# Shaping a minibinder against an Actinomycetota protein

## The starting design

The starting design was a helical minibinder of 68 residues. It rested its second and third helices and its short tail against the target, a pyridoxamine 5'-phosphate oxidase N-terminal domain-containing protein from Actinomycetota.

Target sequence: MTNEGVSVVSMNDNAARILAEPVTGTLSIAGTDGYAHSTPVWFVWRDGKVWVSTHAGRQKHVDALRSGKGSLSVIDPTNTSHYVELRGSLHVVEDPNMELRDEVVRKHGHVDGKAFDPANTVRIGIVLTPERVLGRH

Starting binder: MSAEEVERGADELERKANQLEREVKEHDPDLVPYVQELKKNIKKLKKSGDPELLEALQKYRQYIIYSA

Structure prediction before any mutation:
């Protein structure tokens, strides 16, 4: 039995439920100053990965390219003593047609959700592939 | 949603957008164009009174904070 090219971490149903909720998570990426840089983000959970949309050049984009590792912490909105922490690898994808941006917006709002980005906005995705699932959930 | 509810919502959203603009100018200046676009669309909302636009712009403000 081989795991070549794909690393899929096991996730119980309650962790998956929390990740599907339309709530923020805290994305943490190591900075060059020795501290984790932690920011609240919208995200989607699909294809066994966390997908975050941001515009090119934001600090989290730069940190993701440099570090290649990060974590996401998501509090269970139905029981705030519960949370999921995902630790894993980060990579960056292009979003030239705004499909990831719109997907993230749809999770958090209207089905027809609108994003009114400034003209010529360049969007990218930060993708976290979980290697560990932690937390009380 | 009544026309009065949309008007109150638009006024509240405008106050929040002005606050966000002050915060991003100080802490995240590359977000200023996003907030300017939000404010432009709030003007459109006030002219139309469209409750669907109000909802979309409330989400867009959150989007600026969490996804821009």
């Amino acid at each position: 039995m081989t795991n070549e090219g794909v690393s899929v971490v096991s996730m119980n149903d309650n962790a998956a439920r929390i990740l599907a909720e339309p709530v923020t998570g805290t994305l943490s990426i190591a900075g060059t100053d020795g501290y984790a840089h932690s920011t609240p983000v919208w995200f989607v959970w699909r294809d066994g990965k966390v997908w975050v949309s941001t515009h090119a050049g934001r600090q989290k984009h730069v940190d993701a390219l440099r570090s290649g590792k990060g974590s996401l912490s998501v509090i269970d909105p139905t029981n705030t003593s519960h949370y999921v922490e995902l630790r894993g690898s980060l990579h960056v994808v292009e979003d030239p047609n705004m499909e990831l941006r719109d997907e993230v917006v749809r999770k958090h709002g209207h089905v027809d959700g609108k994003a009114f980005d400034p003209a010529n906005t360049v969007r990218i995705g930060i993708v976290l592939t979980p290697e560990r699932v932690l937390g009380r959930h | 949603m009544s026309a009065e509810e949309v008007e109150r919502g638009a006024d509240e959203l405008e106050r929040k957008a002005n606050q966000l603009e002050r915060e991003v100018k100080e802490h995240d200046p590359d977000l200023v164009p996003y907030v300017q676009e939000l404010k432009k669309n709030i003007k459109k909302l006030k002219k139309s009174g469209d409750p669907e636009l109000l909802e979309a712009l409330q989400k867009y403000r959150q989007y600026i904070i969490y996804s821009a």

Every structure and outcome described here came from computation, and none was measured at the bench.

On the binder's second helix, Tyr34 lay against target His55, Asp117 and Pro118. On the third, Tyr60 met target Phe116, Tyr63 hydrogen-bonded to target Asp117 and Arg123, and Tyr66 covered target Thr24, Pro40 and Trp42. The tail, Ser67 and Ala68, added hydrogen bonds around target Ser53 and Thr54.

Each candidate was built from the running best and compared with it. All substitutions were in the binder, and target residues are labelled as such.

## The C-terminal end and its surroundings

Leu31Trp + Ser67Gln gave a far poorer predicted binder, with no reliable placement on the target. Leu31 had leaned on target Arg58, while Ser67 had hydrogen-bonded to the backbone of target Ser53. Either larger side chain may have crowded its site.

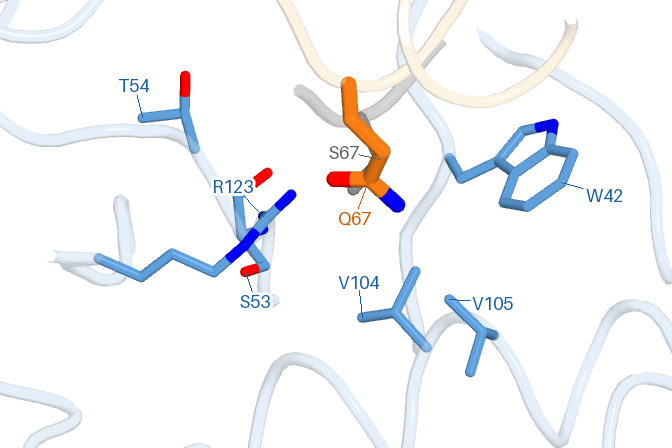
Ser67Gln near target Trp42, Ser53 and Arg123, with the old side chain gray, the new one orange and target residues blue. Throughout, dashed lines are the polar contacts of just the one model drawn; the discussion ignores those that don't recur across predictions.

Glu55Arg + Tyr66Phe came out far behind in the prediction. Glu55 had no lasting contact to lose, and phenylalanine kept the ring that had faced target Trp42. The new pose was uncertain, so contacts could not explain the drop.

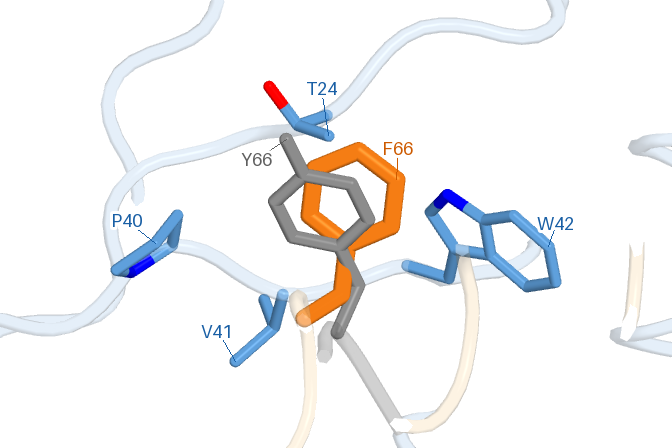
Tyr66Phe overlaid on the earlier pose, beside target Thr24, Pro40 and Trp42.

With Asp28Tyr + Ala68Leu, the modelled interaction became much weaker, and no dependable pose emerged. Tyrosine could not replace the salt bridge from Asp28 to target Arg58. Leucine may also have disturbed the tail, whose backbone had hydrogen-bonded to target Thr54 and Arg58.

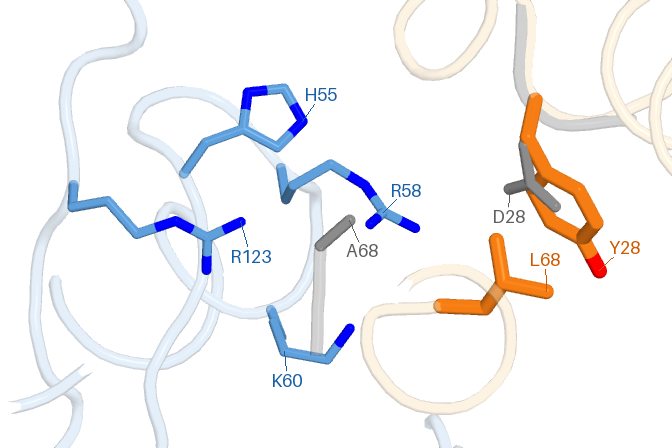
Ala68Leu and Asp28Tyr overlaid on the earlier pose, with target His55, Arg58 and Arg123.

Leu57Phe + Tyr66Trp was predicted to be harmful. It enlarged side chains that had touched target Phe116 and Trp42, respectively. Crowding was plausible, but the complex was too uncertain to show it.

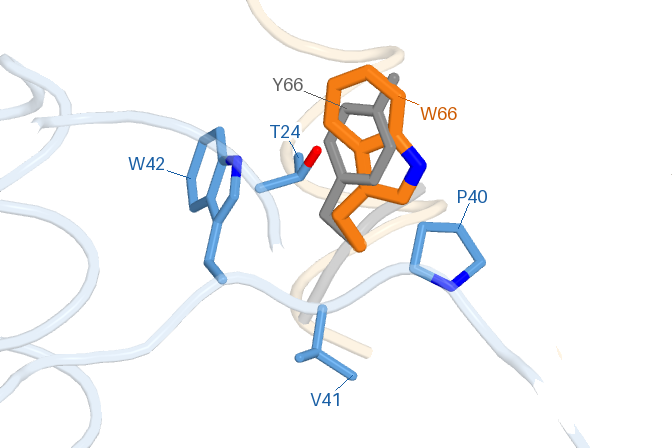
Tyr66Trp with target Thr24, Pro40, Val41 and Trp42.

## Around target His55, Phe116 and Asp117

Asp30Gln + Tyr34Thr fell behind in the prediction. Gln30 only grazed target His55, where Asp30 had rested. Thr34 kept target Pro118 but no longer reached His55 or Asp117, suggesting that a short side chain could not span this patch.

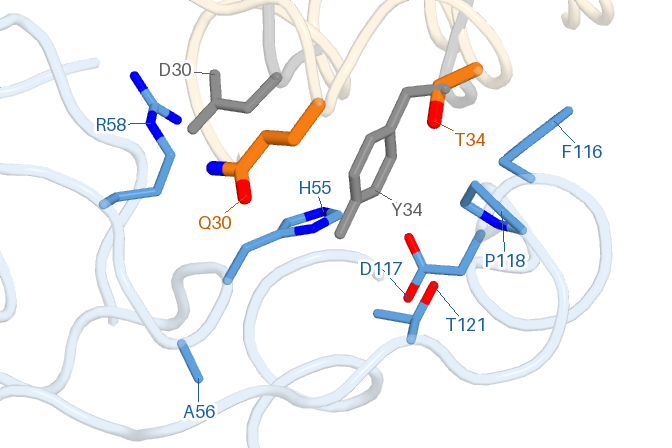
Tyr34Thr and Asp30Gln with target His55, Arg58, Asp117 and Pro118.

Tyr34Trp + Tyr60Met made a better predicted binder and became the running best. Trp34 retained the tyrosine's contacts, reached target Thr121 and hydrogen-bonded to Asp117, as suits a broad ring with an NH donor. Met60 stayed against target Phe116 without the old hydrogen bond to its backbone. Binder Asp30 and Ala68 also gained hydrogen bonds to target His55, so the benefit could have had several sources.

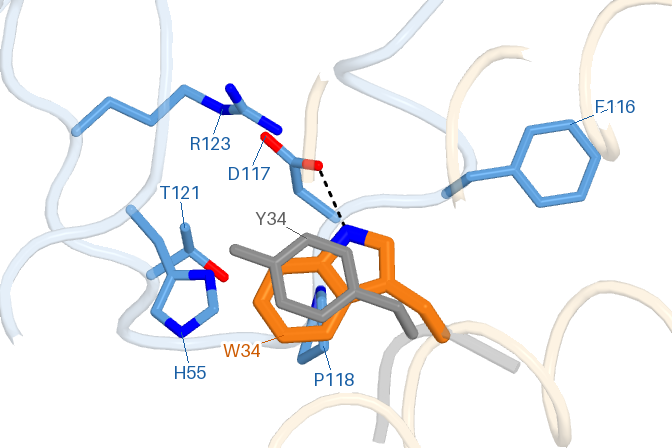
Tyr34Trp with target His55, Asp117, Pro118 and Thr121.

Tyr63Lys + Ala68Leu was predicted to be very harmful and left the pose unresolved. Lysine removed a ring that had lain against target Trp42 and Val105, along with hydrogen bonding to Asp117 and Arg123. The bulkier tail may have shared the blame.

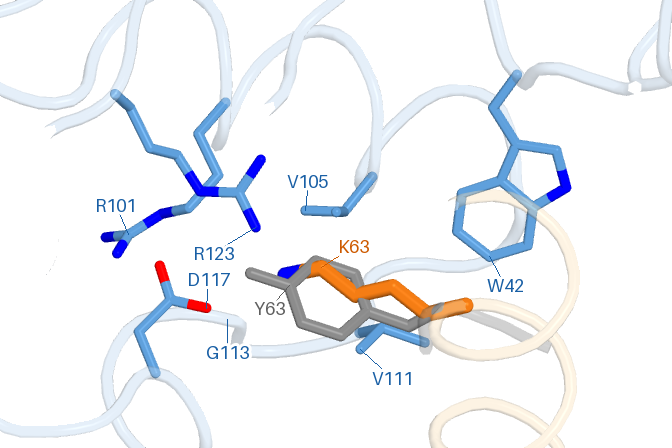
Tyr63Lys overlaid on the earlier pose, among target Trp42, Val105, Asp117 and Arg123.

Trp34Tyr + Tyr66Phe weakened the modelled interaction. Phe66 preserved the contacts of Tyr66, whereas Tyr34 lost target Thr121 and hydrogen-bonded to His55 instead of Asp117. Binder position 34 therefore seemed the likelier cause.

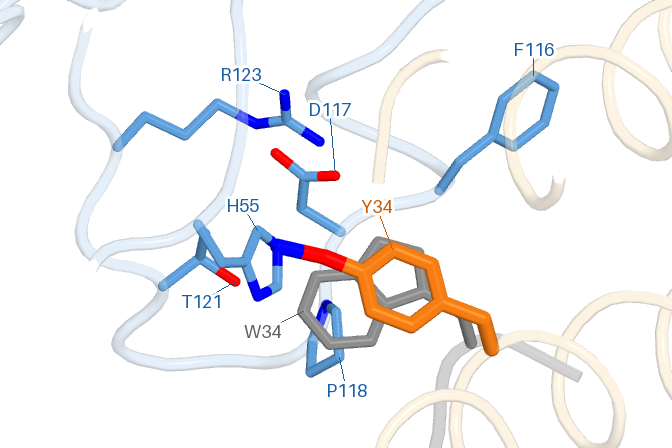
Trp34Tyr with target His55, Asp117 and Thr121.

Met60Leu + Tyr63Gln was a poorer predicted binder. Leu60 still met target Phe116. Gln63 touched target Trp42 and Val105 but lacked the hydrogen bonds to Asp117 and Arg123, perhaps because glutamine has less reach than tyrosine.

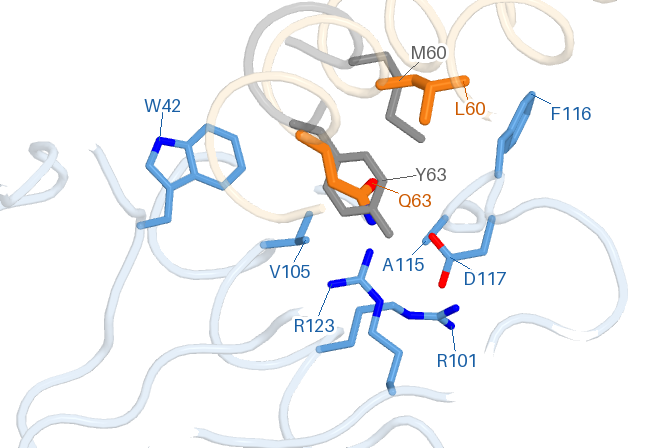
Tyr63Gln and Met60Leu with target Trp42, Phe116, Asp117 and Arg123.

## The third helix and tail

Glu55Tyr + Lys59Val came out far ahead in the prediction, and both substitutions were carried forward. Where Glu55 had made no consistent contact, Tyr55 lay against target Gly109 and Val111 and hydrogen-bonded to the Gly109 backbone. Lys59 had touched target Val111, while Val59 also met target Trp42, Gly109 and Phe116. Uncharged side chains probably suited this largely nonpolar surface better.

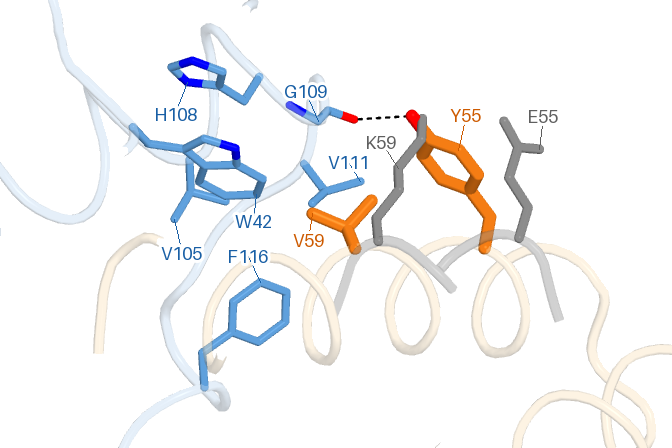
Lys59Val and Glu55Tyr with target Trp42, Gly109, Val111 and Phe116.

The modelled interaction weakened sharply with Met60Ile + Ala68Trp. Ile60 kept target Phe116 and added Val111. Trp68, however, lay against target Arg101, Val105 and Arg123, giving up backbone hydrogen bonds to Thr54 and His55, and binder Tyr55 lost its hydrogen bond too. The added packing apparently did not repay these losses.

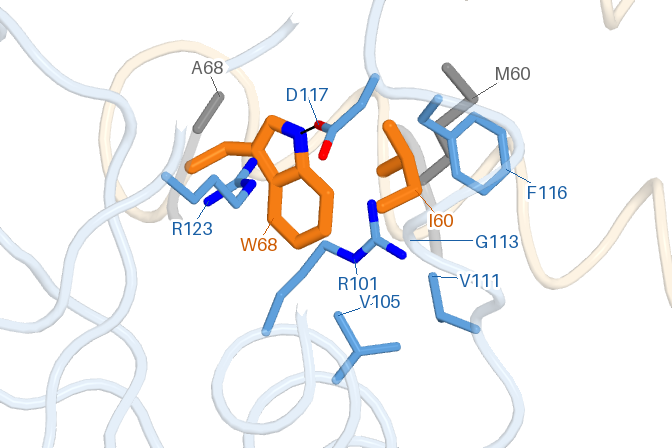
Ala68Trp and Met60Ile with target Arg101, Val105, Phe116 and Arg123.

## The patches at target Pro118 and Trp42

Asp30Tyr + Pro33Tyr produced a much poorer predicted binder. Tyr33 touched target Pro118 as proline had. Tyr30 merely rested on target Arg58, whereas Asp30 in the running best had formed a salt bridge there and a hydrogen bond to target His55. Binder Trp34 also lost its bond to target Asp117, suggesting that the disturbance spread.

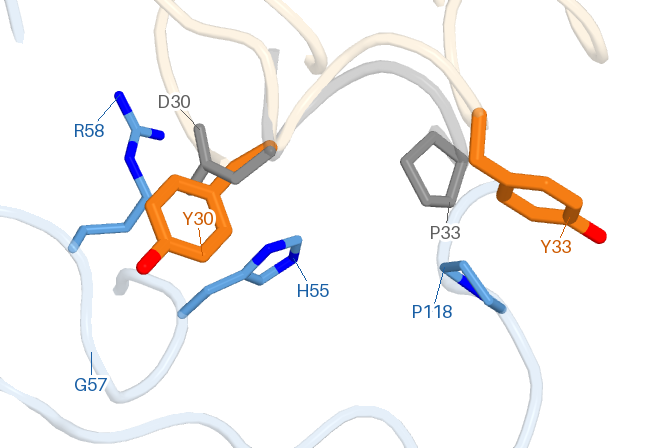
Asp30Tyr and Pro33Tyr with target His55, Arg58 and Pro118.

Trp34Thr + Tyr66Met landed far behind in the prediction. Thr34 retained only target Pro118. Met66 occupied much of the old site but lost target Val41 and the backbone hydrogen bond with Trp42, while binder Ser67 released target Ser53. A rigid ring at position 66 may have helped to align the nearby backbone.

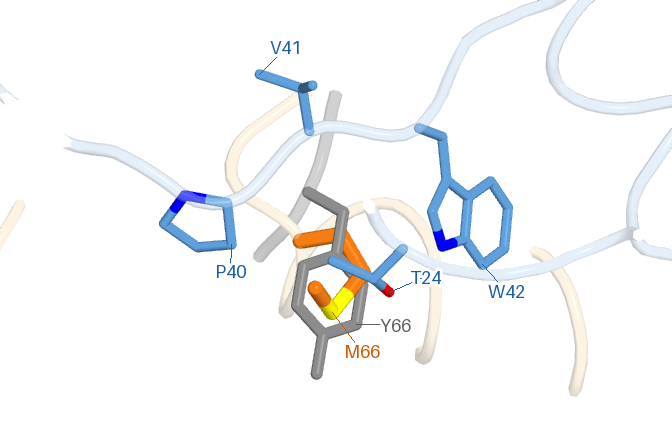
Tyr66Met with target Thr24, Pro40, Val41 and Trp42.

## Along the target loop after Gly109

Ala56Val + Met60Leu was predicted to be strongly harmful. Ala56 had brushed target Phe116 and Met60 had pressed against it, but the binder shifted and neither replacement held a contact. Leu60 had reached that ring in an earlier candidate, so valine or the changed surroundings may have contributed.

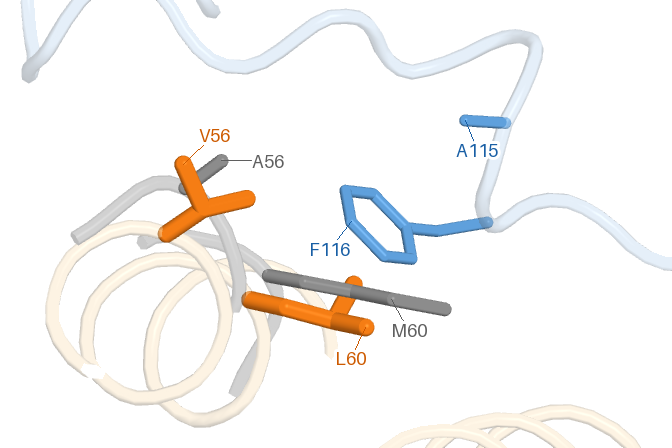
Met60Leu and Ala56Val with target Ala115 and Phe116.

Tyr55Trp + Met60Leu greatly weakened the modelled interaction. This time Leu60 remained on target Phe116. Trp55 moved to target His110, abandoning Gly109 and Val111, which suggested that its larger ring could not reproduce tyrosine's fit and hydrogen bond.

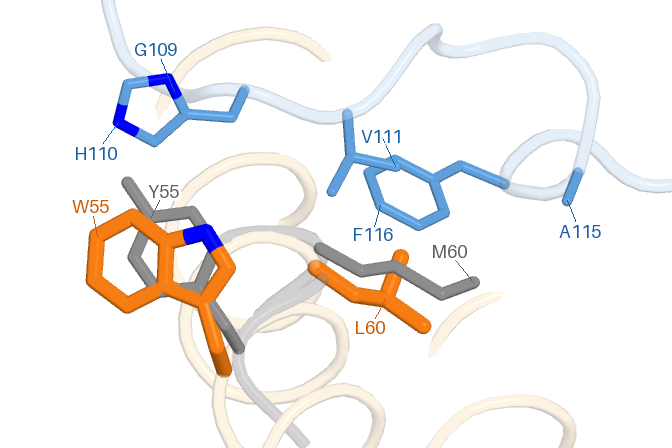
Tyr55Trp and Met60Leu with target Gly109, His110, Val111 and Phe116.

Trp34Glu + Tyr55Phe was a far poorer predicted binder. Glu34 hydrogen-bonded to target His55 but put a negative charge beside Asp117, probably turning an attraction into a repulsion. Phe55 kept the packing against target Gly109 and Val111 but had no hydroxyl for the hydrogen bond.

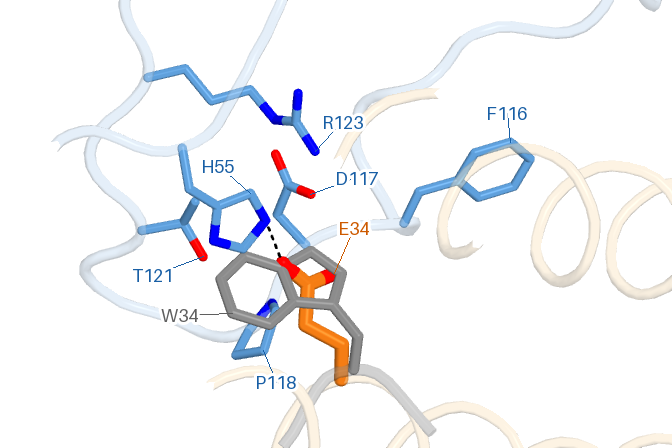
Trp34Glu with target His55, Asp117 and Pro118.

## The helix flanks and the target strands

Glu37Leu + Tyr66Phe was predicted to be helpful and became the running best. Glu37 had only skimmed target Ala115, whereas Leu37 settled against target Asp117 and Pro118. Phe66 kept the contacts of Tyr66. Since the earlier candidates carrying Phe66 had fallen behind, added packing and the removal of a negative charge at position 37 offered the likelier explanation, although neither substitution was tried alone.

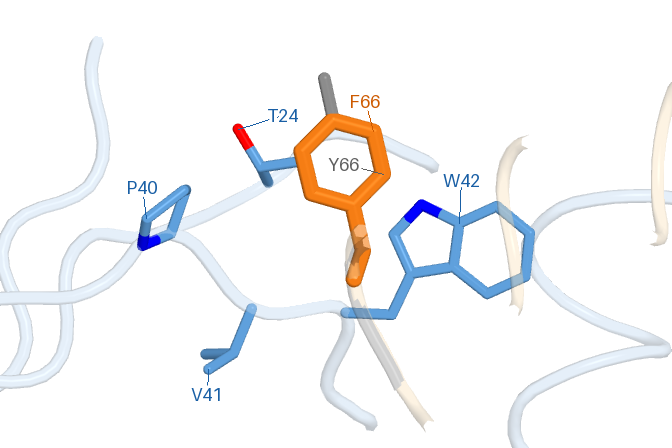
Tyr66Phe with target Thr24, Pro40, Val41 and Trp42.

Tyr55Asn + Ser67Asp came out behind in the prediction. Asn55 lost target Gly109 and scarcely reached Val111. Asp67 exchanged serine's contacts with target Trp42, Ser53 and Arg123 for a hydrogen bond to Thr54. Either change could have loosened the fit.

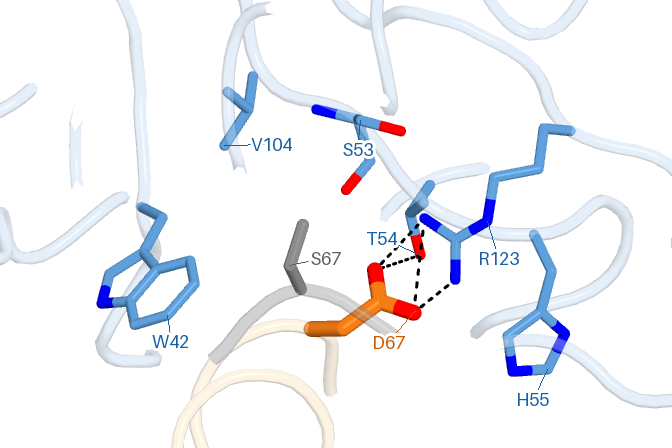
Ser67Asp with target Trp42, Ser53, Thr54 and Arg123.

## The interface as a whole

The overall best design carried Tyr34Trp + Glu37Leu + Glu55Tyr + Lys59Val + Tyr60Met + Tyr66Phe. It was a far better predicted binder than the start, with a confidently modelled interface.

Final binder: MSAEEVERGADELERKANQLEREVKEHDPDLVPWVQLLKKNIKKLKKSGDPELLYALQVMRQYIIFSA

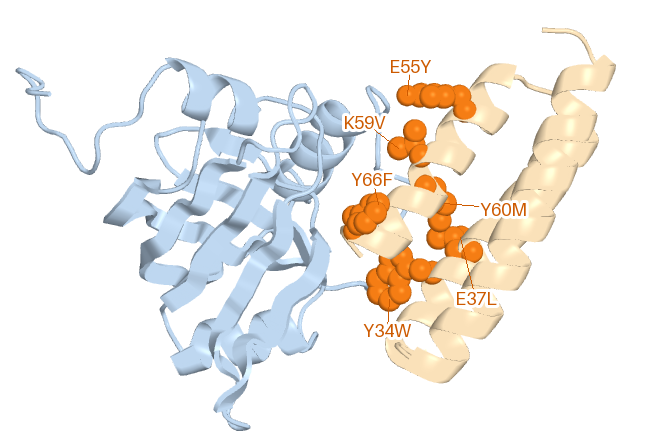
The final complex, with the target pale blue, the binder pale orange and side chains that differ from the start as orange spheres.

Because substitutions came in pairs, preferences at single positions remained inferences. On the second helix, the predictions favored tryptophan at 34, hydrogen-bonded to target Asp117, and leucine at 37 against target Pro118. On the third, they favored tyrosine at 55 for the backbone of target Gly109, with nonpolar valine at 59 and methionine at 60 around target Phe116. They also favored tyrosine at 63, linking target Asp117 and Arg123, and phenylalanine or tyrosine at 66 beside target Trp42.

Elsewhere, the predictions favored keeping aspartates at 28 and 30 near target Arg58, and small residues at 67 and 68 that let the tail form its hydrogen bonds. They disfavored a bulky tail, short or acidic side chains at 34, branched ones at 60, and the loss of tyrosine at 55 or 63.